Nanobody mutations against fungal non-histone chromosomal protein 6

The nanobody covers a largely helical surface of non-histone chromosomal protein 6, a fungal DNA-binding protein, along with the loop leading into those helices. Exposed aromatic and methionine side chains lie there among many lysines and arginines.

Target sequence: MPKEESAPRARRTRAPTKGRKKDPNAPKRPMTAYMYYANEKREPTKTEFPDLGFGDVHKKIGERWKALSADDKKPYEEKAAADKKRYEDAKAAYKAEA

Starting nanobody: EVQLVESGGGLVEAGGSLRLSCVASGLDFDDYSMAWFRQVPGQEREFVSHIDVEDGSTYYADSVKGRFTISRDNAKNAMYLQMNELKPDDTAVYYCAATELYNIIPILEDFYLFWGQGTQVTVSS

Predicted complex (target, then binder):
């Protein structure tokens, strides 16, 4: 089966191509507190503002994050701390495998 | 001791082209998403373009979409902004910036950890 008949507007090979420097055994990048928040809020924000484009949804989420109190950010910071520990343990194991 | 250094700015006539470069030291581009912002004196920094570290996807502000192209070369620890069909409204100081966020497009400057010193682009009529 041909993959693409017309010239693709391929989101795949922008600048770098996949697989050149990827080790499938390398640890997955850690997620930050904001990333946990943004992932959680993406769909509710799209529902609340159905006419916003992709970038404007991200801008709205970012503005709301900045407005959160420290207490409201805390659950996301706890998730990020746990994932950072996961990443650090995995990274140490990955380096030691050599 | 992360440093980002922009270059390639200058004076160009409307309709012309420039290519900006951002070179990093103390930072591995394999670990960061990169963006360009621009600023006119007396105004806030404006998001221009972003390239994601995870999947290489690009995103552009509406004002530059179709005219500007962001790219990067991780082997050289460098990022570029090709600017075509320049307009006087593109006159600004252009900054490169780096963030550890991925699969997200941070539009607000507050989400960027490292910044260059900026390079001036002036577009004359």
């Amino acid at each position: 089966m041909p993959k693409e008949e017309s010239a693709p507007r391929a989101r795949r090979t922008r600048a770098p191509t996949k697989g050149r420097k990827k080790d499938p055994n390398a640890p997955k990048r850690p997620m930050t507190a904001y990333m946990y928040y943004a992932n959680e809020k993406r769909e509710p924000t799209k529902t609340e503002f159905p006419d916003l484009g992709f970038g404007d949804v991200h801008k709205k989420i970012g503005e709301r994050w900045k407005a959160l109190s420290a207490d409201d950010k805390k659950p996301y910071e706890e998730k990020a701390a746990a994932d950072k520990k996961r990443y650090e343990d995995a990274k140490a194991a990955y380096k030691a495998e050599a | 001791e992360v440093q980002l250094v922009e270059s390639g700015g200058g004076l160009v006539e409307a309709g012309g082209s420039l290519r900006l470069s951002c070179v990093a030291s103390g930072l591995d581009f394999d670990d960061y998403s990169m963006a360009w912002f621009r600023q006119v004196p007396g105004q806030e920094r404006e998001f221009v373009s972003h390239i994601d570290v995870e999947d290489g996807s690009t995103y552009y502000a509406d004002s530059v979409k179709g005219r500007f192209t962001i790219s990067r070369d991780n082997a050289k620890n460098a990022m570029y902004l090709q600017m075509n069909e320049l307009k006087p409204d593109d006159t600004a100081v252009y900054y490169c910036a780096a963030t550890e966020l991925y699969n997200i497009i941070p539009i607000l400057e507050d989400f960027y950890l490292f910044w260059g010193q900026g390079t001036q682009v002036t577009v004359s009529s």

Residues are numbered sequentially along each chain, not by an antibody scheme. At the start, the binder's CDR1 and CDR2 meet target Arg29, with CDR2 also reaching target Phe54. CDR3 spans the surface from target Arg29 across Tyr34 and Met35 to the helix carrying Gly62 and Lys66.

All structures and outcomes here are predictions, with no affinity measurements behind them. Each mutant is made from, and compared with, the parent, meaning the best design so far.

1. Binder Leu108 to Lys. This CDR3 leucine lies against target Lys59, Gly62 and Glu63. The mutation is predicted to be strongly deleterious, and the parent stays. No reliable bound pose emerges. A likely reason is that a positive charge fits poorly between target Lys59 and Lys66, even with Glu63 nearby.

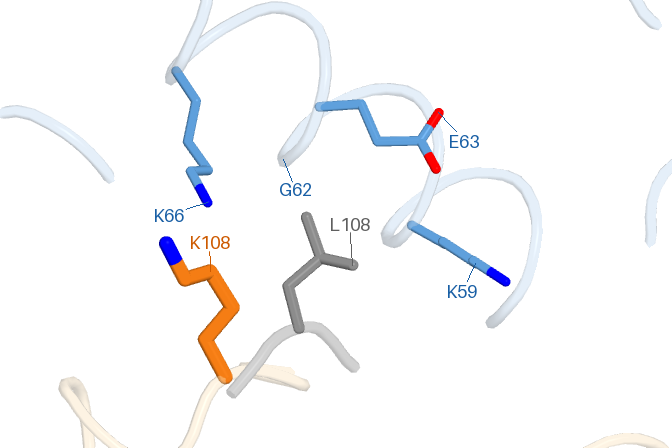
Leu108 to Lys near target Lys59, Gly62, Glu63 and Lys66, with the old side chain gray, the new one orange and target residues blue. Throughout, dashed lines are the polar contacts of just the one model drawn; some don't hold up in repeat predictions, and the text doesn't count them.

2. Binder Ile105 to Leu. In CDR3, the isoleucine rests on target Phe54. The change is predicted to be beneficial, and this mutant becomes the parent. The pose shifts, and Leu105 reaches target His58 while keeping Phe54. Moving the branch point away from the backbone probably lets the same nonpolar bulk fit against both rings.

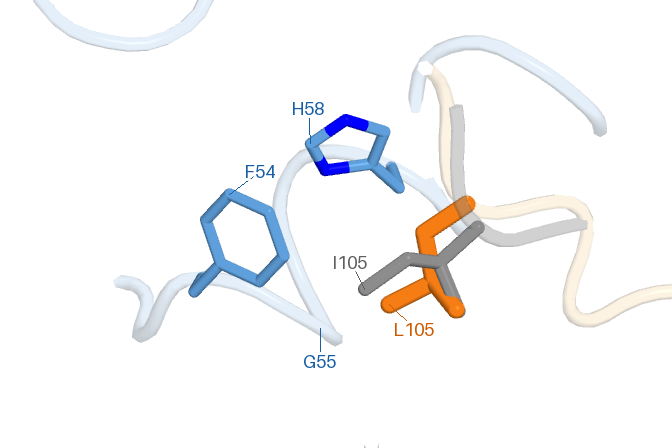
Ile105 to Leu beside target Phe54, Gly55 and His58.

3. Binder Asp31 to Ile and Leu101 to Asp. In the current parent, Asp31 of CDR1 only grazes target Arg29, while Leu101 of CDR3 contacts target Thr32, Tyr34 and Met35. Together they are predicted to be strongly deleterious and are dropped. The mutant has no dependable pose. Burying a carboxylate against a nonpolar patch is a plausible cause, although the two mutations are not separated.

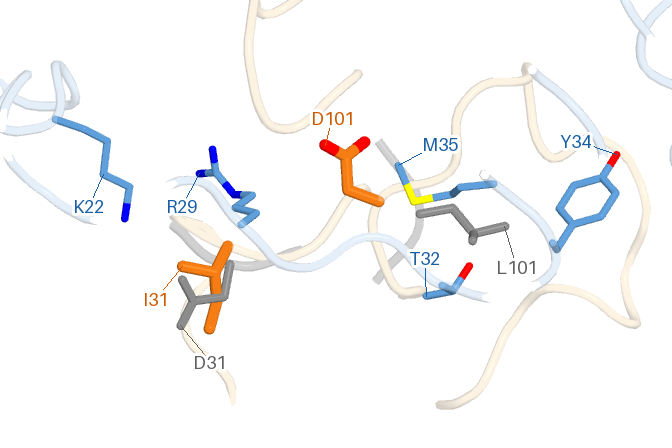
Leu101 to Asp and Asp31 to Ile, laid onto the parent's pose, with target Lys22, Arg29, Thr32, Tyr34 and Met35.

4. Binder Tyr59 to His. The CDR2 tyrosine covers target Phe54 and Gly55. Histidine is predicted to be deleterious, so tyrosine stays. In a shifted pose, His59 keeps Phe54 but loses Gly55. The smaller, more polar ring probably covers this nonpolar spot less well.

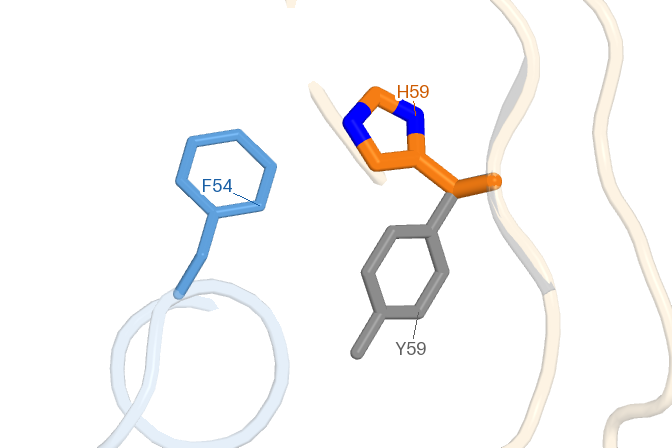
Tyr59 to His beside target Phe54, with the old binder laid onto the new pose.

5. Binder Glu100 to Tyr. This CDR3 glutamate makes only glancing contact with target Thr32 and Met35. The mutant is predicted to be deleterious and is set aside. Tyr100 lies against target Arg29, Pro30 and Thr32, and the binder moves. Binder Asp31 gains packing and a backbone hydrogen bond with Arg29, but binder Asp30 loses its own such bond and binder Val53 loses its packing there. The large ring seems to disturb an existing arrangement for too little return.

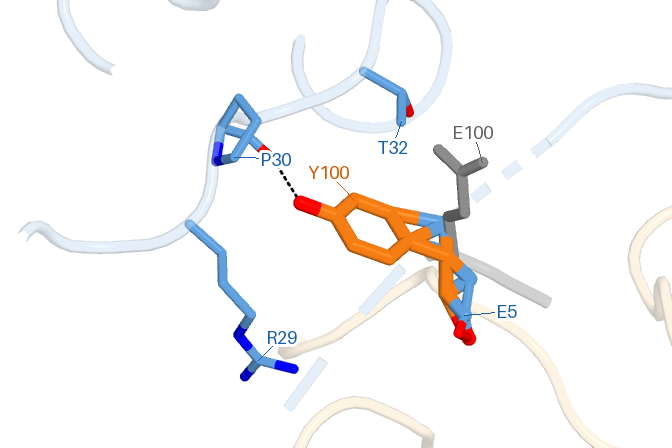
Glu100 to Tyr with target Glu5, Arg29, Pro30 and Thr32.

6. Binder Asp30 to Asn and Leu108 to Ile. Asp30 in CDR1 makes a backbone hydrogen bond with target Arg29, and Leu108 contacts target Lys59, Gly62 and Glu63. The pair is predicted to be deleterious, leaving the parent unchanged. The pose shifts, with Asn30 keeping the hydrogen bond and Ile108 trading target Lys59 for Lys66. Either the lost charge or the altered branching could be responsible.

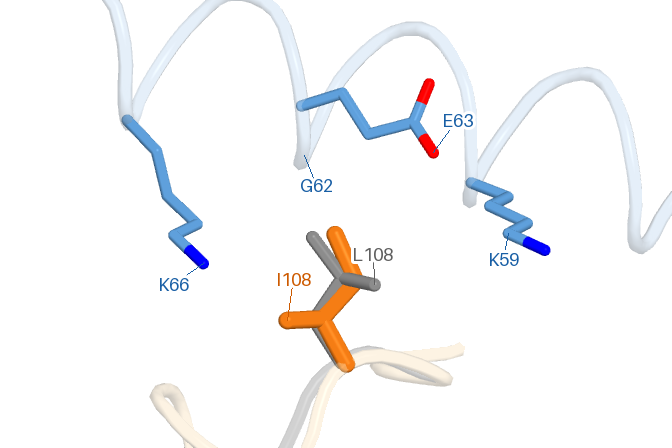
Leu108 to Ile among target Lys59, Gly62, Glu63 and Lys66.

7. Binder Phe111 to Leu. The CDR3 phenylalanine touches target Tyr34, Gly62 and Trp65. The predicted effect is neutral, and the parent is retained. Leu111 holds on to Tyr34 alone, which suggests that the ring's reach to Gly62 and Trp65 adds little.

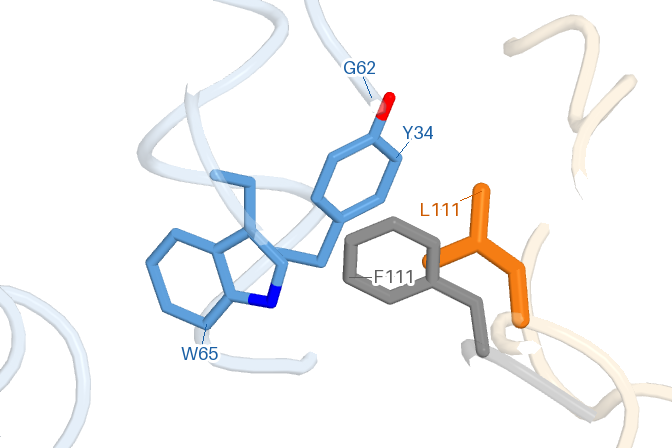
Phe111 to Leu near target Tyr34, Gly62 and Trp65.

8. Binder Leu108 to Ile, this time alone. The leucine again starts against target Lys59, Gly62 and Glu63. Isoleucine is predicted to be deleterious and is not kept. It contacts target Gly62, Glu63 and Lys66, while binder Ile104 loses target Ala38 and binder Ile107 loses target Lys59. Branching next to the backbone may unsettle the neighboring CDR3 packing. This mutation could account for mutant 6 without any contribution from Asn30.

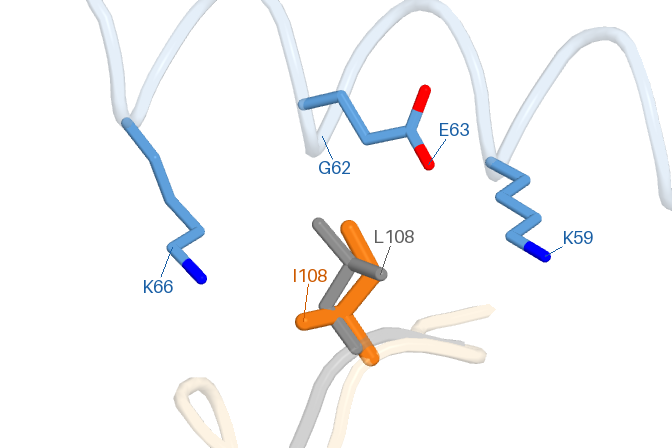
Leu108 to Ile as a single mutation, with target Lys59, Gly62, Glu63 and Lys66.

9. Binder Asp31 to Pro and Tyr59 to Arg. Asp31 brushes target Arg29, and Tyr59 lies over target Phe54 and Gly55. This combination is predicted to be strongly deleterious and is discarded. Pro31 still only brushes Arg29, and Arg59 keeps Phe54 but loses Gly55. The shifted pose adds a backbone hydrogen bond between binder Leu105 and target His58. Proline may strain CDR1 and arginine may be unwelcome on a basic target, but their shares are unknown.

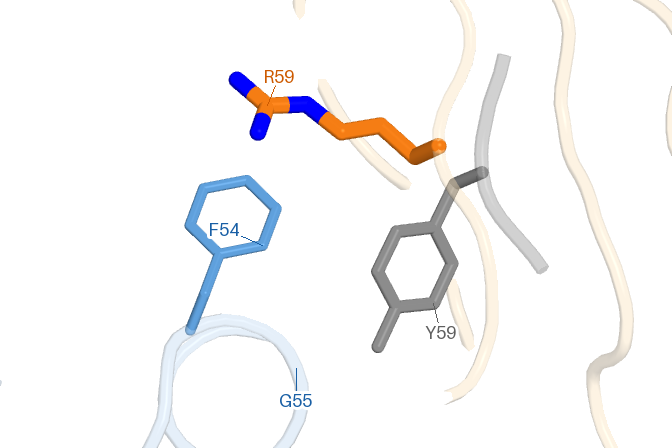
Tyr59 to Arg beside target Phe54 and Gly55.

10. Binder Glu100 to Asp. The glutamate sits at the fringe of target Thr32 and Met35. Shortening it is predicted to be neutral, so the parent stands. The pose moves, and Asp100 just reaches Thr32. The length of an acidic side chain probably matters little where contact is so light.

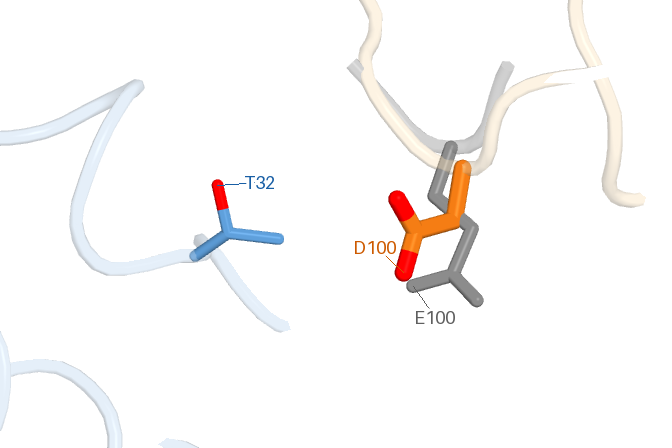
Glu100 to Asp next to target Thr32.

11. Binder Val53 to Thr and Leu101 to Gly. Val53 in CDR2 leans on target Arg29, and Leu101 on target Thr32, Tyr34 and Met35. The mutant is predicted to be strongly deleterious, and neither change is kept. Gly101 scarcely reaches Met35, and binder Ile104 leaves target Ala38. In the altered pose, Thr53 hydrogen bonds to target Arg20, and binder Glu54 switches its salt bridge from target Arg29 to Lys28. The new polar contacts apparently cannot replace the lost packing, though neither mutation is isolated.

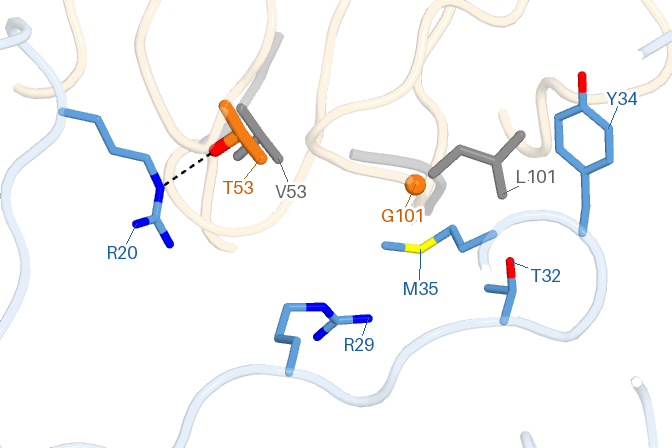
Leu101 to Gly and Val53 to Thr with target Arg20, Arg29, Thr32, Tyr34 and Met35.

12. Binder Asp30 to Ser and Tyr102 to Asp. Asp30 has its backbone hydrogen bond with target Arg29. Tyr102 in CDR3 hydrogen bonds to that arginine's backbone and packs against it and target Met35. The predicted result is strongly deleterious, and the parent remains. No convincing pose is found. Aspartate probably cannot supply the tyrosine's reach or nonpolar surface, but Ser30 may also contribute.

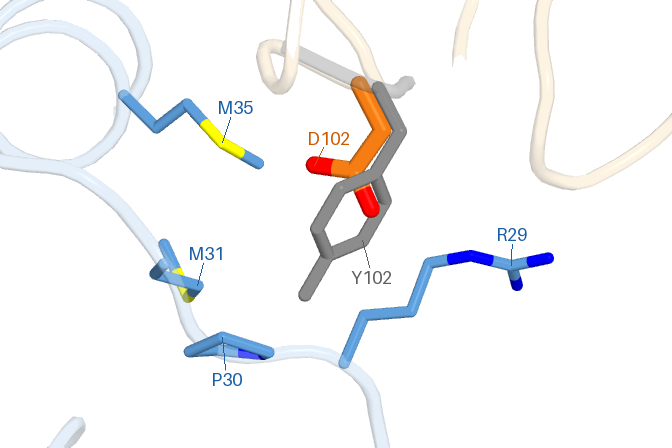
Tyr102 to Asp, laid onto the parent's pose, with target Arg29, Pro30, Met31 and Met35.

13. Binder Asp110 to Ser. This CDR3 aspartate packs against target Lys66 and forms a salt bridge with it. Serine is predicted to be deleterious and is rejected. The pose changes, and Ser110 hardly meets the lysine. Losing both the complementary charge and the packing is the likely cost.

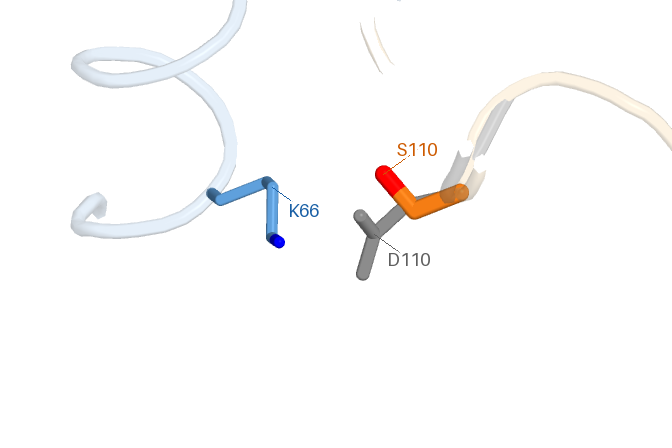
Asp110 to Ser beside target Lys66.

14. Binder Tyr59 to Phe and Ile104 to Val. Tyr59 covers target Phe54 and Gly55, and Ile104 in CDR3 contacts target Tyr34, Met35 and Ala38. The two together are predicted to be neutral and are not carried forward. In a shifted pose, Phe59 preserves the tyrosine's contacts, whereas Val104 keeps only Met35. The hydroxyl and some bulk at 104 appear dispensable, unless opposing effects cancel.

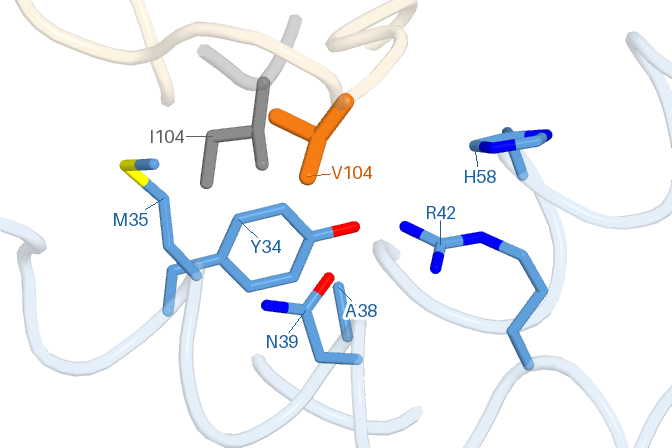
Ile104 to Val with target Tyr34, Met35, Ala38, Asn39, Arg42 and His58.

15. Binder Glu100 to Lys and Leu101 to Val. Glu100 skims target Thr32 and Met35, while Leu101 packs against both and against target Tyr34. The pair is predicted to be beneficial and becomes the new parent. The binder repositions, with Lys100 still peripheral and Val101 keeping Tyr34 and Met35 but releasing Thr32. Valine preserves the nonpolar character missing from aspartate and glycine. The contacts do not explain the gain, and neither mutation can be credited alone.

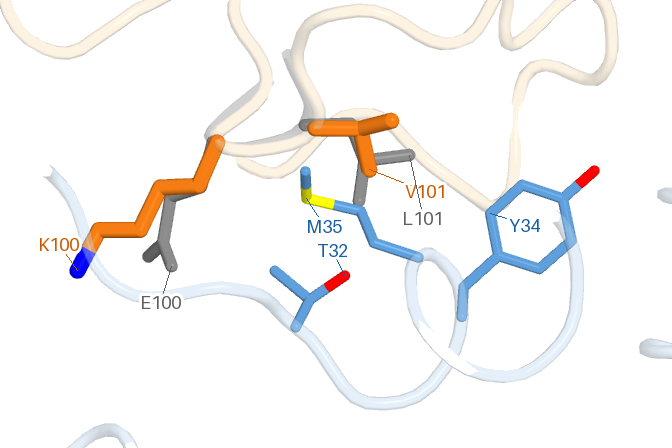
Leu101 to Val and Glu100 to Lys near target Thr32, Tyr34 and Met35.

16. Binder Leu108 to Met and Phe111 to Leu. Leu108 contacts target Lys59, Gly62 and Glu63, and Phe111 contacts target Tyr34, Gly62 and Trp65. The mutant is predicted to be beneficial, and both changes are kept. Met108 rests on Gly62 and Glu63, and Leu111 on Tyr34. As the pose shifts, this parent's salt bridges from binder Asp31 to target Arg29 and from binder Asp110 to target Lys66 disappear. Flexible, uncharged methionine may fit the helix better than lysine or isoleucine. However, it is never tested alone, and Leu111 was neutral only in an earlier parent, so the gain belongs to the pair.

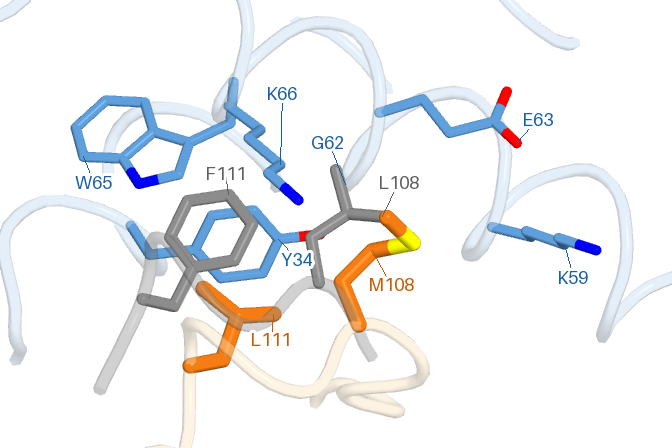
Leu108 to Met and Phe111 to Leu with target Tyr34, Lys59, Gly62, Glu63, Trp65 and Lys66.

Mutant 16 is the best design overall, predicted to be far better than the start, with a confidently modelled interface. It carries Glu100 to Lys, Leu101 to Val, Ile105 to Leu, Leu108 to Met and Phe111 to Leu.

Final nanobody: EVQLVESGGGLVEAGGSLRLSCVASGLDFDDYSMAWFRQVPGQEREFVSHIDVEDGSTYYADSVKGRFTISRDNAKNAMYLQMNELKPDDTAVYYCAATKVYNILPIMEDLYLFWGQGTQVTVSS

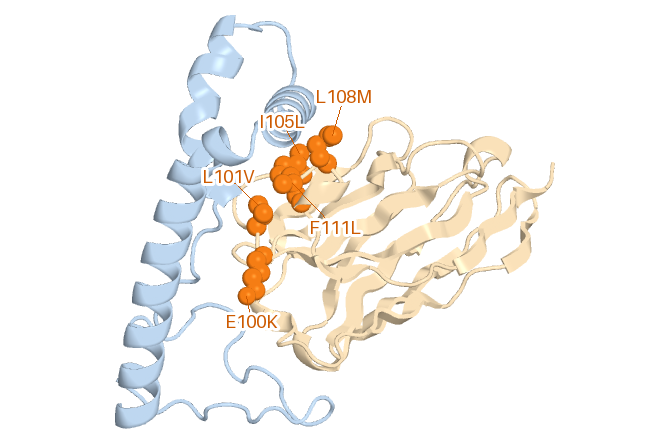
The final complex, with the target pale blue, the binder pale orange and side chains that differ from the start as orange spheres.

For this target, the predictions favor a mostly nonpolar CDR3 face in which fit matters more than size. Aliphatic side chains at binder positions 101, 104 and 111 cover the patch of target Tyr34, Met35 and Ala38. Leucine at binder 105 and tyrosine, or probably phenylalanine, at 59 suit target Phe54. Leucine or methionine at binder 108 suits the helix around target Gly62.

The favored design also surrounds target Arg29 with binder Asp30, Val53, Glu54 and Tyr102, and keeps binder Asp110 against target Lys66, although that salt bridge does not survive. The predictions argue against lysine or isoleucine at binder 108, histidine at 59, tyrosine at 100 and serine at 110. Aspartate or glycine at 101, aspartate at 102 and arginine at 59 are also best avoided, though that evidence comes only from double mutants.